Engineer: The binder covers a patch of helices and loops on a PRD domain-containing protein from Lactobacillaceae, where hydrophobic side chains mix with histidines and glutamates.

The target is: MSGMDEPWLTEDVQKVLREAHHQAETADALAYVFKLMRQAEIEPTELQLVILINHVSEMVDRSITGEQLPAVEPEMFAGVSPVALNIAGQLVNHLGNLSDSEKYVVSIHFETALQNS

The starting nanobody is: EVQLVESGGGVVQPGGSLRLSCAASGFTIDHYFIYWYRQAAGIERELIASILELDYPLYVKSVKGRFTISRDNSENTMYLQMNSLRAEDTGLYYCATQGPGGRGEAGRKHWGQGTLVTVSS

Predicted complex (target, then binder):
């Protein structure tokens, strides 16, 4: 049984796993990101979580295929918190074979969840 | 046919405002990355504003606080509200969209034709 525990093992999460092109790798990635969010006390809403887990499944696909997101301009992300960027960096490093753009794009998911009250 | 059409450009005095619109047809902008670029004479086209995920707006320093990017998925339209315009804002403004996965061999952005903004006294 993976480390994906009860609060975030919703039907929506299970649906993403069933539909993933790379189920084992996606399950591993989701377990890792859930651990990171718990450690940082990030509590996404259900909508935020669904969007995030679909994005992570796409990151896994790109990690395996080598397809890259377009380049981004890092200075546009100056308002994203260090916590969000750090978690994004850890996820990107865990998956491997991803461009630096992936860190910046996924950091928005963590940043919006951190801004929940 | 996939199409992006900008409108709202024109001539305005410094300190004035304009609202640019970019209407999409042939696809829905829901879940797409959306962008505004501008191009001044003799300069490469520059990205000035974007929404990548979760309606979280991003801006380059030169427009932050003066410009606001937004979208209305029900109208299939994105917008750029430009306030406190300066002469250096003069240029051709383009909207663009891209699927979030950067998918396919093309990884393609879709571009509008551009709308001209002239800030002069």
């Amino acid at each position: 049984m993976s480390g994906m525990d009860e609060p975030w093992l919703t039907e929506d999460v299970q649906k993403v796993l069933r539909e993933a092109h790379h189920q084992a790798e996606t399950a591993d990635a989701l377990a890792y990101v859930f651990k990171l969010m718990r450690q940082a006390e990030i509590e996404p809403t259900e909508l935020q979580l669904v969007i995030l887990i679909n994005h992570v499944s796409e990151m896994v696909d790109r990690s395996i295929t080598g397809e890259q997101l377009p380049a981004v301009e890092p200075e546009m992300f100056a308002g994203v918190s260090p916590v969000a960027l750090n978690i994004a960096g850890q996820l990107v490093n865990h998956l491997g074979n991803l461009s630096d753009s992936e860190k910046y794009v996924v950091s928005i998911h963590f940043e919006t969840a951190l801004q929940n009250s | 046919e996939v199409q992006l059409v900008e409108s709202g450009g024109g001539v305005v005095q410094p300190g004035g405002s304009l609202r640019l619109s970019c209407a999409a047809s042939g696809f829905t902008i829901d879940h797409y990355f959306i962008y505004w670029y501008r191009q001044a004479a003799g300069i490469e086209r520059e990205l000035i504003a974007s929404i990548l995920e979760l309606d979280y707006p991003l801006y380059v320093k030169s427009v932050k606080g003066r410009f606001t990017i937004s979208r209305d998925n029900s109208e299939n339209t994105m917008y750029l509200q430009m306030n406190s315009l300066r002469a250096e804002d003069t240029g051709l403004y383009y909207c663009a969209t891209q699927g979030p996965g950067g998918r396919g061999e093309a990884g393609r952005k879709h571009w509008g034709q551009g709308t001209l903004v002239t800030v002069s006294s």

Analyst: All structures and binding effects here are computed, with no experimental test. Numbering is sequential along each chain rather than by antibody convention. Each mutant is built from, and compared with, the best design so far, the reference.

Engineer: In the binder's CDR2, Y56 lies against target I108, E111 and T112, while Y59 grazes target M76. Does the Y56N/Y59W mutant outperform the reference?

Analyst: No, it is predicted to underperform badly. It has no reliable modelled placement, so contacts cannot say why.

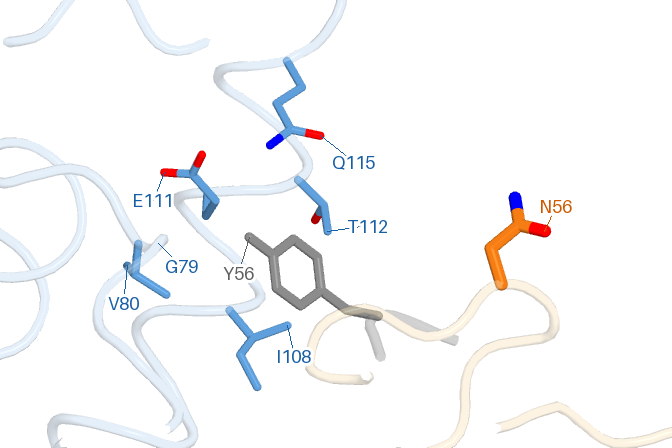
Y56N, overlaid on the reference pose near target I108, E111 and T112, with the old side chain gray, the new orange and the target blue. These views use one predicted model apiece and draw its polar contacts as dashes; only those that persist from model to model count as bonds in the text.

Engineer: S50 brushes target M76, and L54 rests on target I51, I108, H109 and T112. With S50G and L54N, does binding drop?

Analyst: No, predicted binding holds steady, and the reference stays. N54 hydrogen-bonds to target T112 and the I108 backbone, perhaps offsetting lost hydrophobic contact.

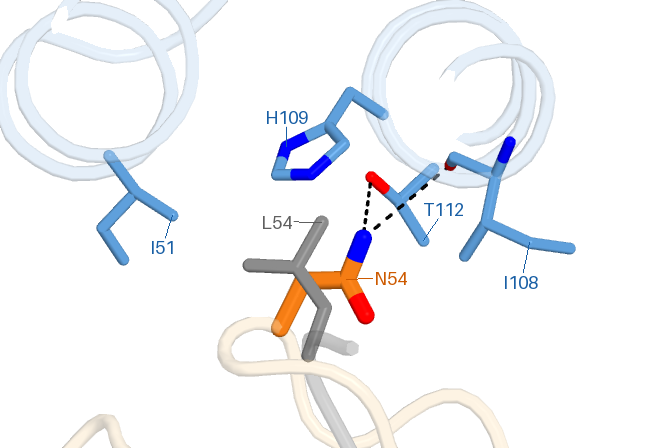
L54N beside target I51, I108, H109 and T112.

Engineer: In CDR1, F33 just reaches target V105, and I34 has no lasting contact. Is the binder improved by F33W and I34L?

Analyst: It appears so, by a large predicted margin, and both carry forward. W33 spreads over target L69, P70, V72 and V105, although binder E53 loses its hydrogen bond to target H55. The broader ring plausibly suits this hydrophobic patch, but L34, still off the interface, may contribute.

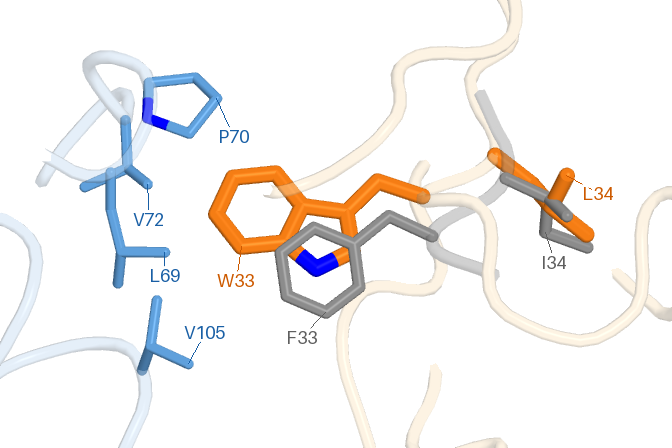
F33W and I34L with target L69, P70, V72 and V105.

Engineer: L52 leans on target F77, while R103 in CDR3 has no stable partner. Does L52R with R103K improve binding, or is it a liability?

Analyst: It's a severe predicted liability. R52 only skims target V72 and F77, and K103 stays unengaged. Charge probably suits that nonpolar site poorly.

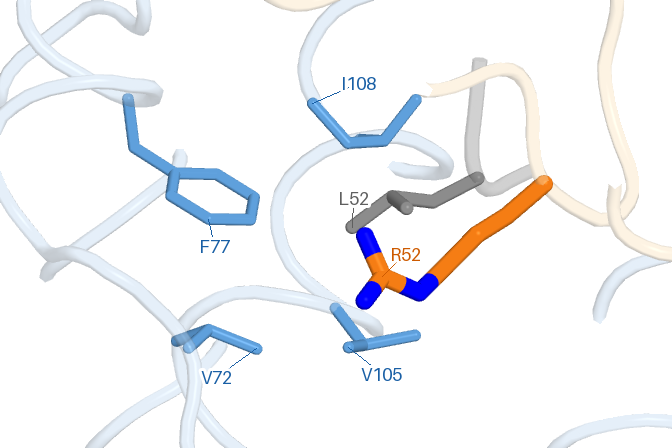
L52R among target V72, F77, V105 and I108.

Engineer: L54G changes the leucine on target I51, I108, H109 and T112, and G102T a glycine grazing target E67. Is this binder stronger or weaker?

Analyst: Much weaker, in the prediction. G54 loses those contacts, binder E53 and Y56 shed some packing, and T102 still only grazes E67. Removing the side chain may loosen CDR2's fit.

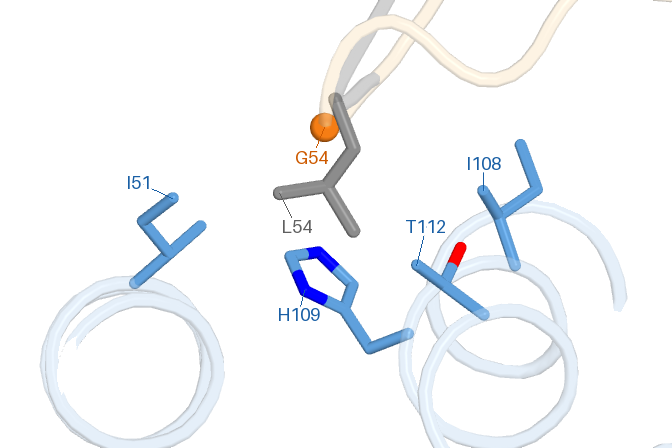
L54G near target I51, I108, H109 and T112.

Engineer: G99 lightly touches target P70, and G101 target E67. Should G99N with G101R be considered a downgrade?

Analyst: No, a predicted upgrade, and the new reference. N99 has no steady contact, while R101 forms a salt bridge with target E58. That charge pairing is the likely benefit, though the mutations are not separated.

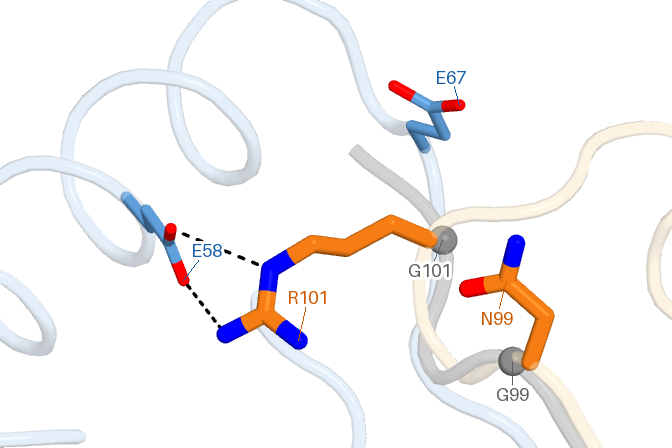
G101R and G99N with target E58 and E67.

Engineer: Neither G102 nor G107 now holds a target contact. Does G102L/G107S outperform the reference?

Analyst: No, they are predicted to perform alike, so neither mutation is kept. Both new side chains also stay off the target.

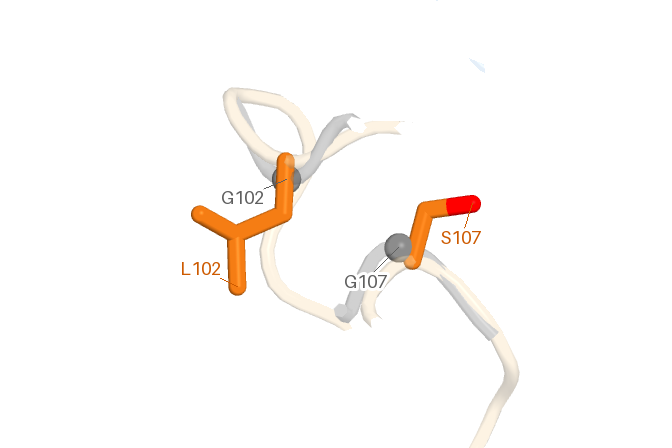
G102L and G107S, with no target residue close enough to draw.

Engineer: L52 meets target F77, and R103 now pairs with target E67. Judge L52F with R103L: does binding drop?

Analyst: Yes, predicted binding drops. F52 reaches target V72, F77 and I108, while L103 touches E67 without a salt bridge. The ring may crowd its site, or the lost charge may matter.

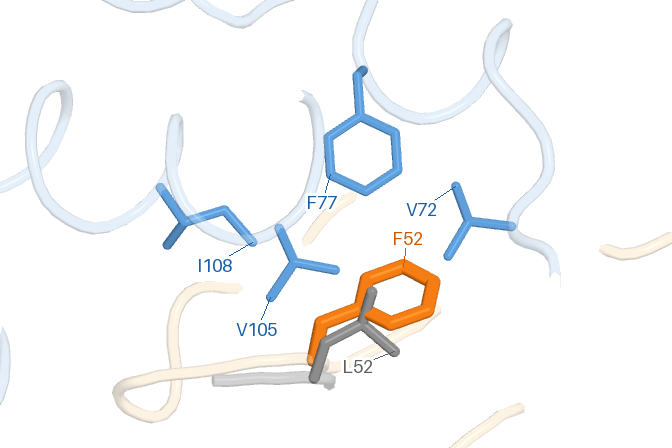
L52F among target V72, F77, V105 and I108.

Engineer: S50 sits lightly by target M76, and Y56 spans target I108, E111 and T112. Is the binder improved by S50M and Y56V?

Analyst: It appears not; modelled binding worsens. M50 settles against M76, but V56 retains only I108. Lost aromatic coverage and added bulk at 50 are both possible causes.

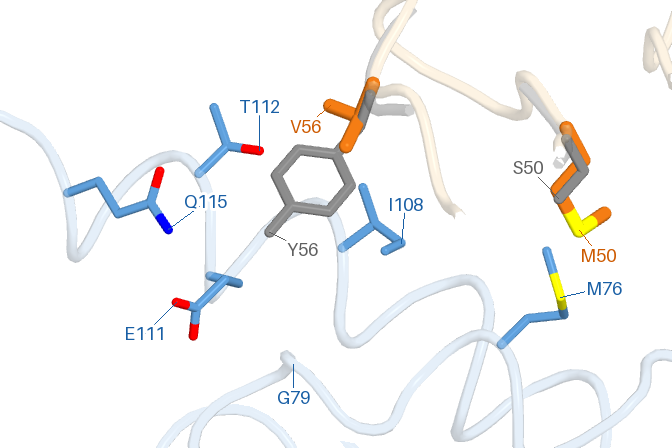
Y56V and S50M with target M76, I108, E111 and T112.

Engineer: Q98 rests on target P70, and R103 bridges to target E67. Does Q98L with R103K help, or is it a liability?

Analyst: Neither; it's predicted to be neutral, and the reference stands. L98 keeps P70, while K103 hardly reaches E67, suggesting that this salt bridge is dispensable.

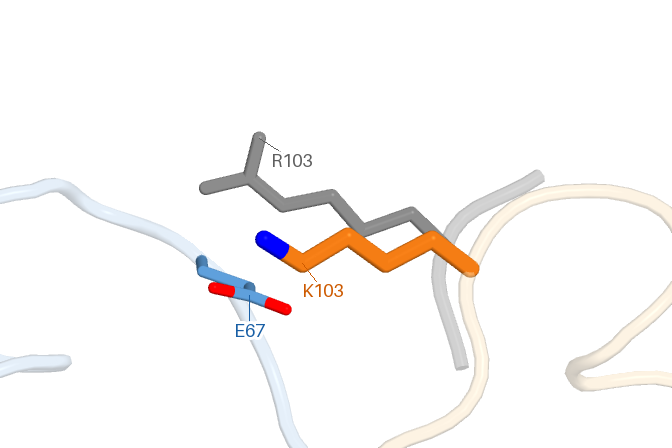
R103K beside target E67.

Engineer: L54 covers target I51, I108, H109 and T112, and Y59 skims target M76. Is L54I/Y59F a stronger binder or a weaker one?

Analyst: Neither; it is expected to bind equivalently and is not adopted. I54 keeps I108 and H109, which may suffice, and F59 still skims M76. Binder E53 comes near the like-charged target E58.

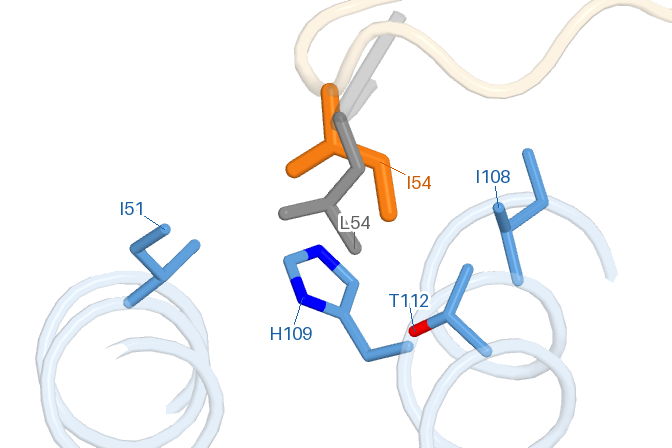
L54I beside target I51, I108, H109 and T112.

Engineer: W33 covers target L69, P70, V72 and V105, and R103 pairs with target E67. Is W33F with R103N a downgrade?

Analyst: Yes, a predicted downgrade. F33 holds only P70, and N103 scarcely meets E67. Since losing that bridge is tolerated with lysine, the smaller ring is the likelier cause.

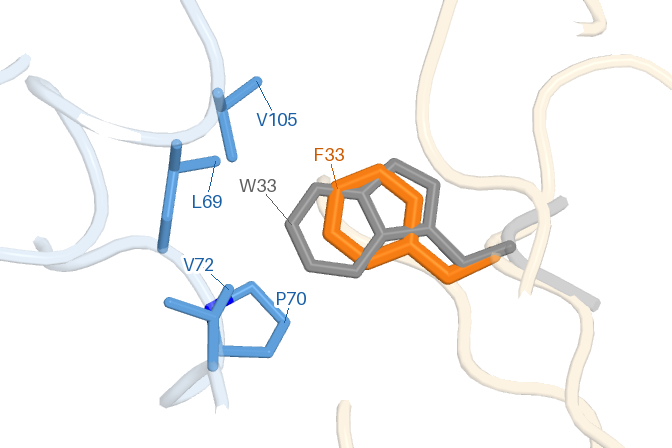
W33F against target L69, P70, V72 and V105.

Engineer: S50 grazes target M76, and E53 lies against target V105. Does S50Y/E53H outperform the reference?

Analyst: No, its computed binding falls far short. Y50 contacts target M76 and F77, and H53 hydrogen-bonds to target H109. These contacts do not explain the loss.

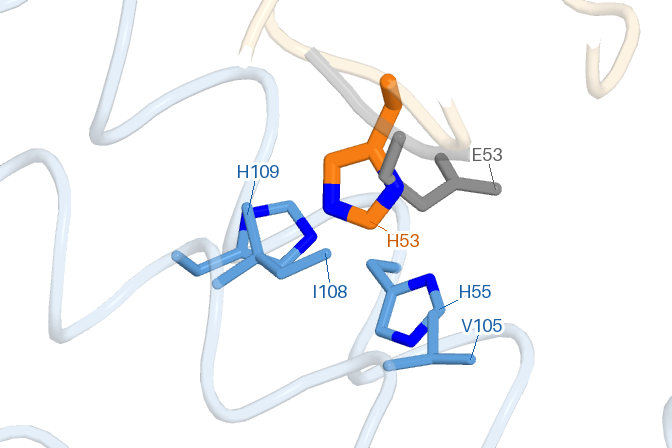
E53H near target H55, V105, I108 and H109.

Engineer: L52 sits on target F77, and Y59 brushes target M76. With L52I and Y59S, does binding drop?

Analyst: No, predicted binding climbs, making this the reference. I52 and S59 keep the same contacts, but binder E53 gains hydrogen bonds to target H55 and H109 and contact with I108, while binder L54 leaves target I51. The pair may reseat CDR2 so its carboxylate meets the histidines.

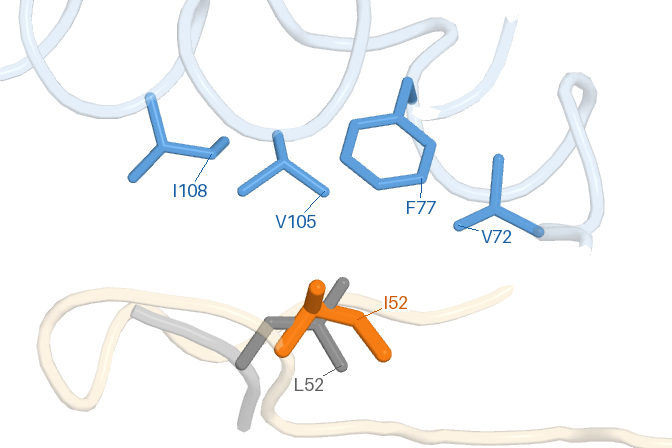
L52I among target V72, F77, V105 and I108.

Engineer: L54 now rests on target I108 and H109, and N99 has no steady partner. Is the binder improved by L54Y and N99L?

Analyst: It appears not; predicted binding worsens. Y54 contacts target I51, H109 and T112 and hydrogen-bonds to H109 and the Q48 backbone, while L99 stays unengaged. Binder E53 loses its bond to target H55, so tyrosine may gain contacts at its neighbour's expense.

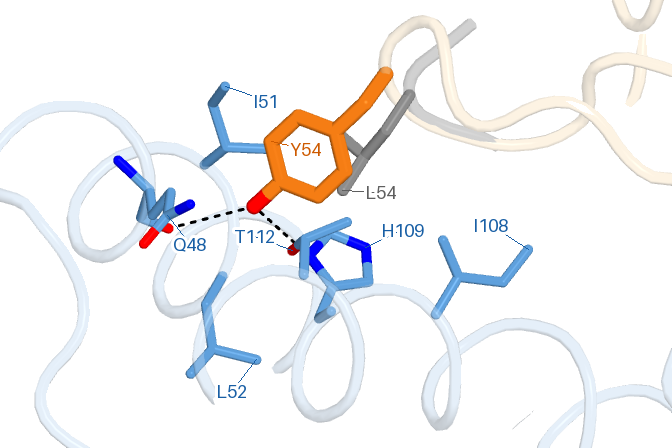
L54Y with target Q48, I51, H109 and T112.

Engineer: W33 lies across target L69, P70, V72 and V105, and R101 pairs with target E58. Which describes W33I/R101N, stronger or weaker?

Analyst: Far weaker, as modelled. I33 merely grazes P70, N101 has no stable contact, and binder P100 also leaves P70. The lost hydrophobic cover and salt bridge could both contribute.

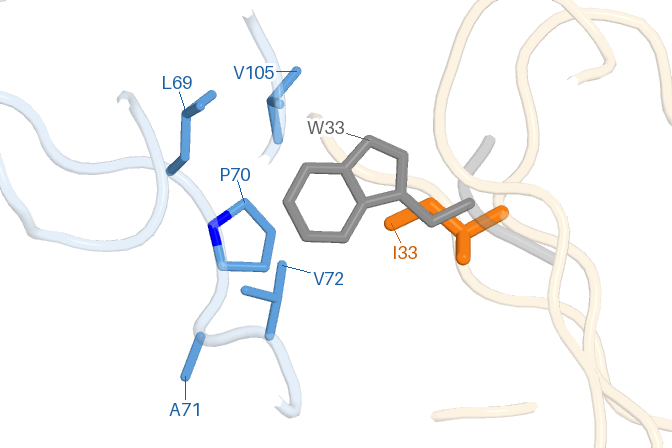
W33I near target L69, P70, V72 and V105.

Engineer: S50 just touches target M76, and Y56 covers target I108, E111 and T112. Should S50Y with Y56N count as a downgrade?

Analyst: Yes, a steep predicted downgrade. Y50 hydrogen-bonds to the M76 backbone, but N56 only brushes T112. Binder E53 loses its bond to target H55, and binder L54 and L58 lose packing on target I108 and M76, respectively. Bulk at 50 and the missing ring at 56 may both unsettle CDR2.

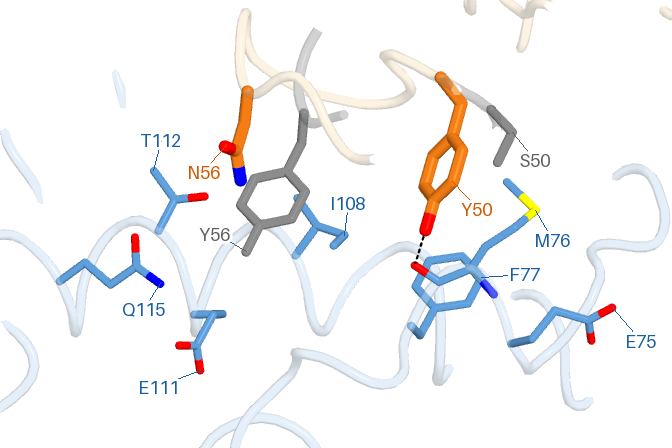
Y56N and S50Y with target M76, I108, E111 and T112.

Engineer: L54 meets target I108 and H109, and S59 skims target M76. Does L54Y/S59L outperform the reference?

Analyst: No, it is predicted to underperform. Y54 again packs broadly and bonds to target H109 and the Q48 backbone, while L59 skims M76. Binder E53 again loses its bond to target H55, reinforcing the suspicion that tyrosine displaces it.

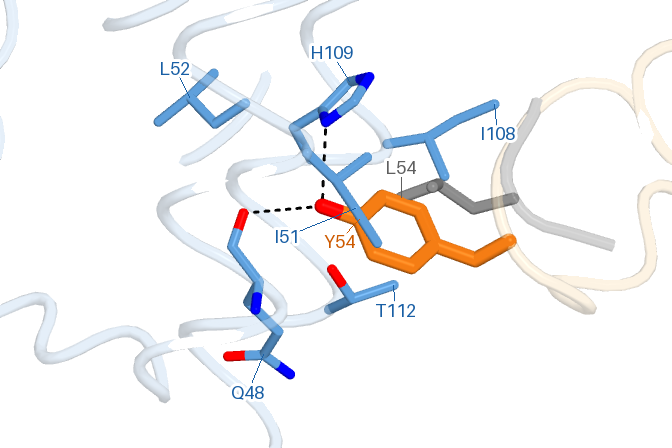
L54Y with target Q48, I51, I108, H109 and T112.

Engineer: I52 contacts target F77, while E53 bonds to target H55 and H109 and lies against V105 and I108. Does I52S with E53K improve binding, or is it a liability?

Analyst: It's a major predicted liability, with no trustworthy pose from which to read contacts. Losing a hydrophobic side chain and reversing the charge beside the histidines are both plausible causes.

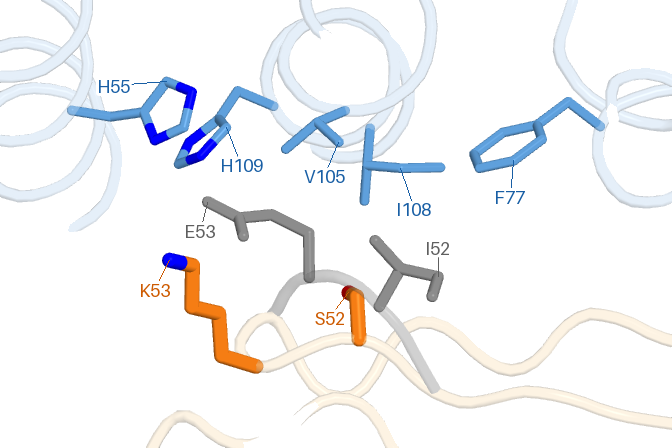
E53K and I52S, overlaid on the reference pose near target H55, F77 and H109.

Engineer: Which design comes out best overall?

Analyst: The one carrying F33W, I34L, L52I, Y59S, G99N and G101R. It is predicted to bind far better than the start, with a confidently modelled interface.

Its sequence is: EVQLVESGGGVVQPGGSLRLSCAASGFTIDHYWLYWYRQAAGIERELIASIIELDYPLSVKSVKGRFTISRDNSENTMYLQMNSLRAEDTGLYYCATQNPRGRGEAGRKHWGQGTLVTVSS

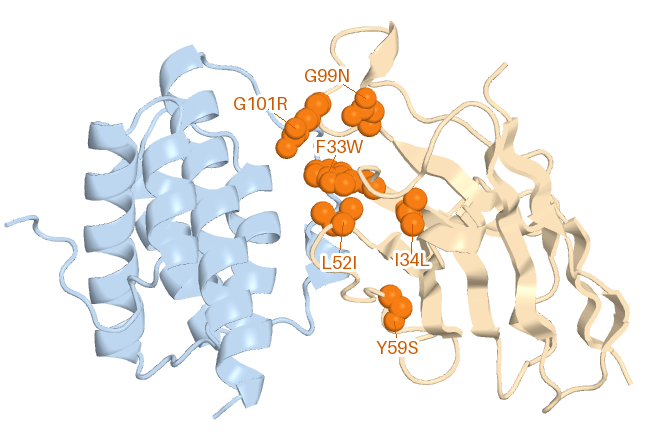
The final complex, with the target pale blue, the binder pale orange and side chains that differ from the start as orange spheres.

Engineer: What does this target want from a binder?

Analyst: The predictions favor hydrophobic cover: tryptophan at 33 over target L69, P70, V72 and V105, an aliphatic residue at 52 on target F77, and tyrosine at 56 along target I108, E111 and T112. Binder L47 and L58, never varied, cover target M76. They also favor glutamate at 53 for target H55 and H109, arginine at 101 for target E58, and a medium-sized side chain at 54. The salt bridge from 103 seems optional.

Because the mutations come in pairs, individual blame is uncertain. Still, the predictions argue against shrinking 33 or 56, enlarging 50, replacing E53, putting polar or aromatic residues at 52, and using glycine or tyrosine at 54.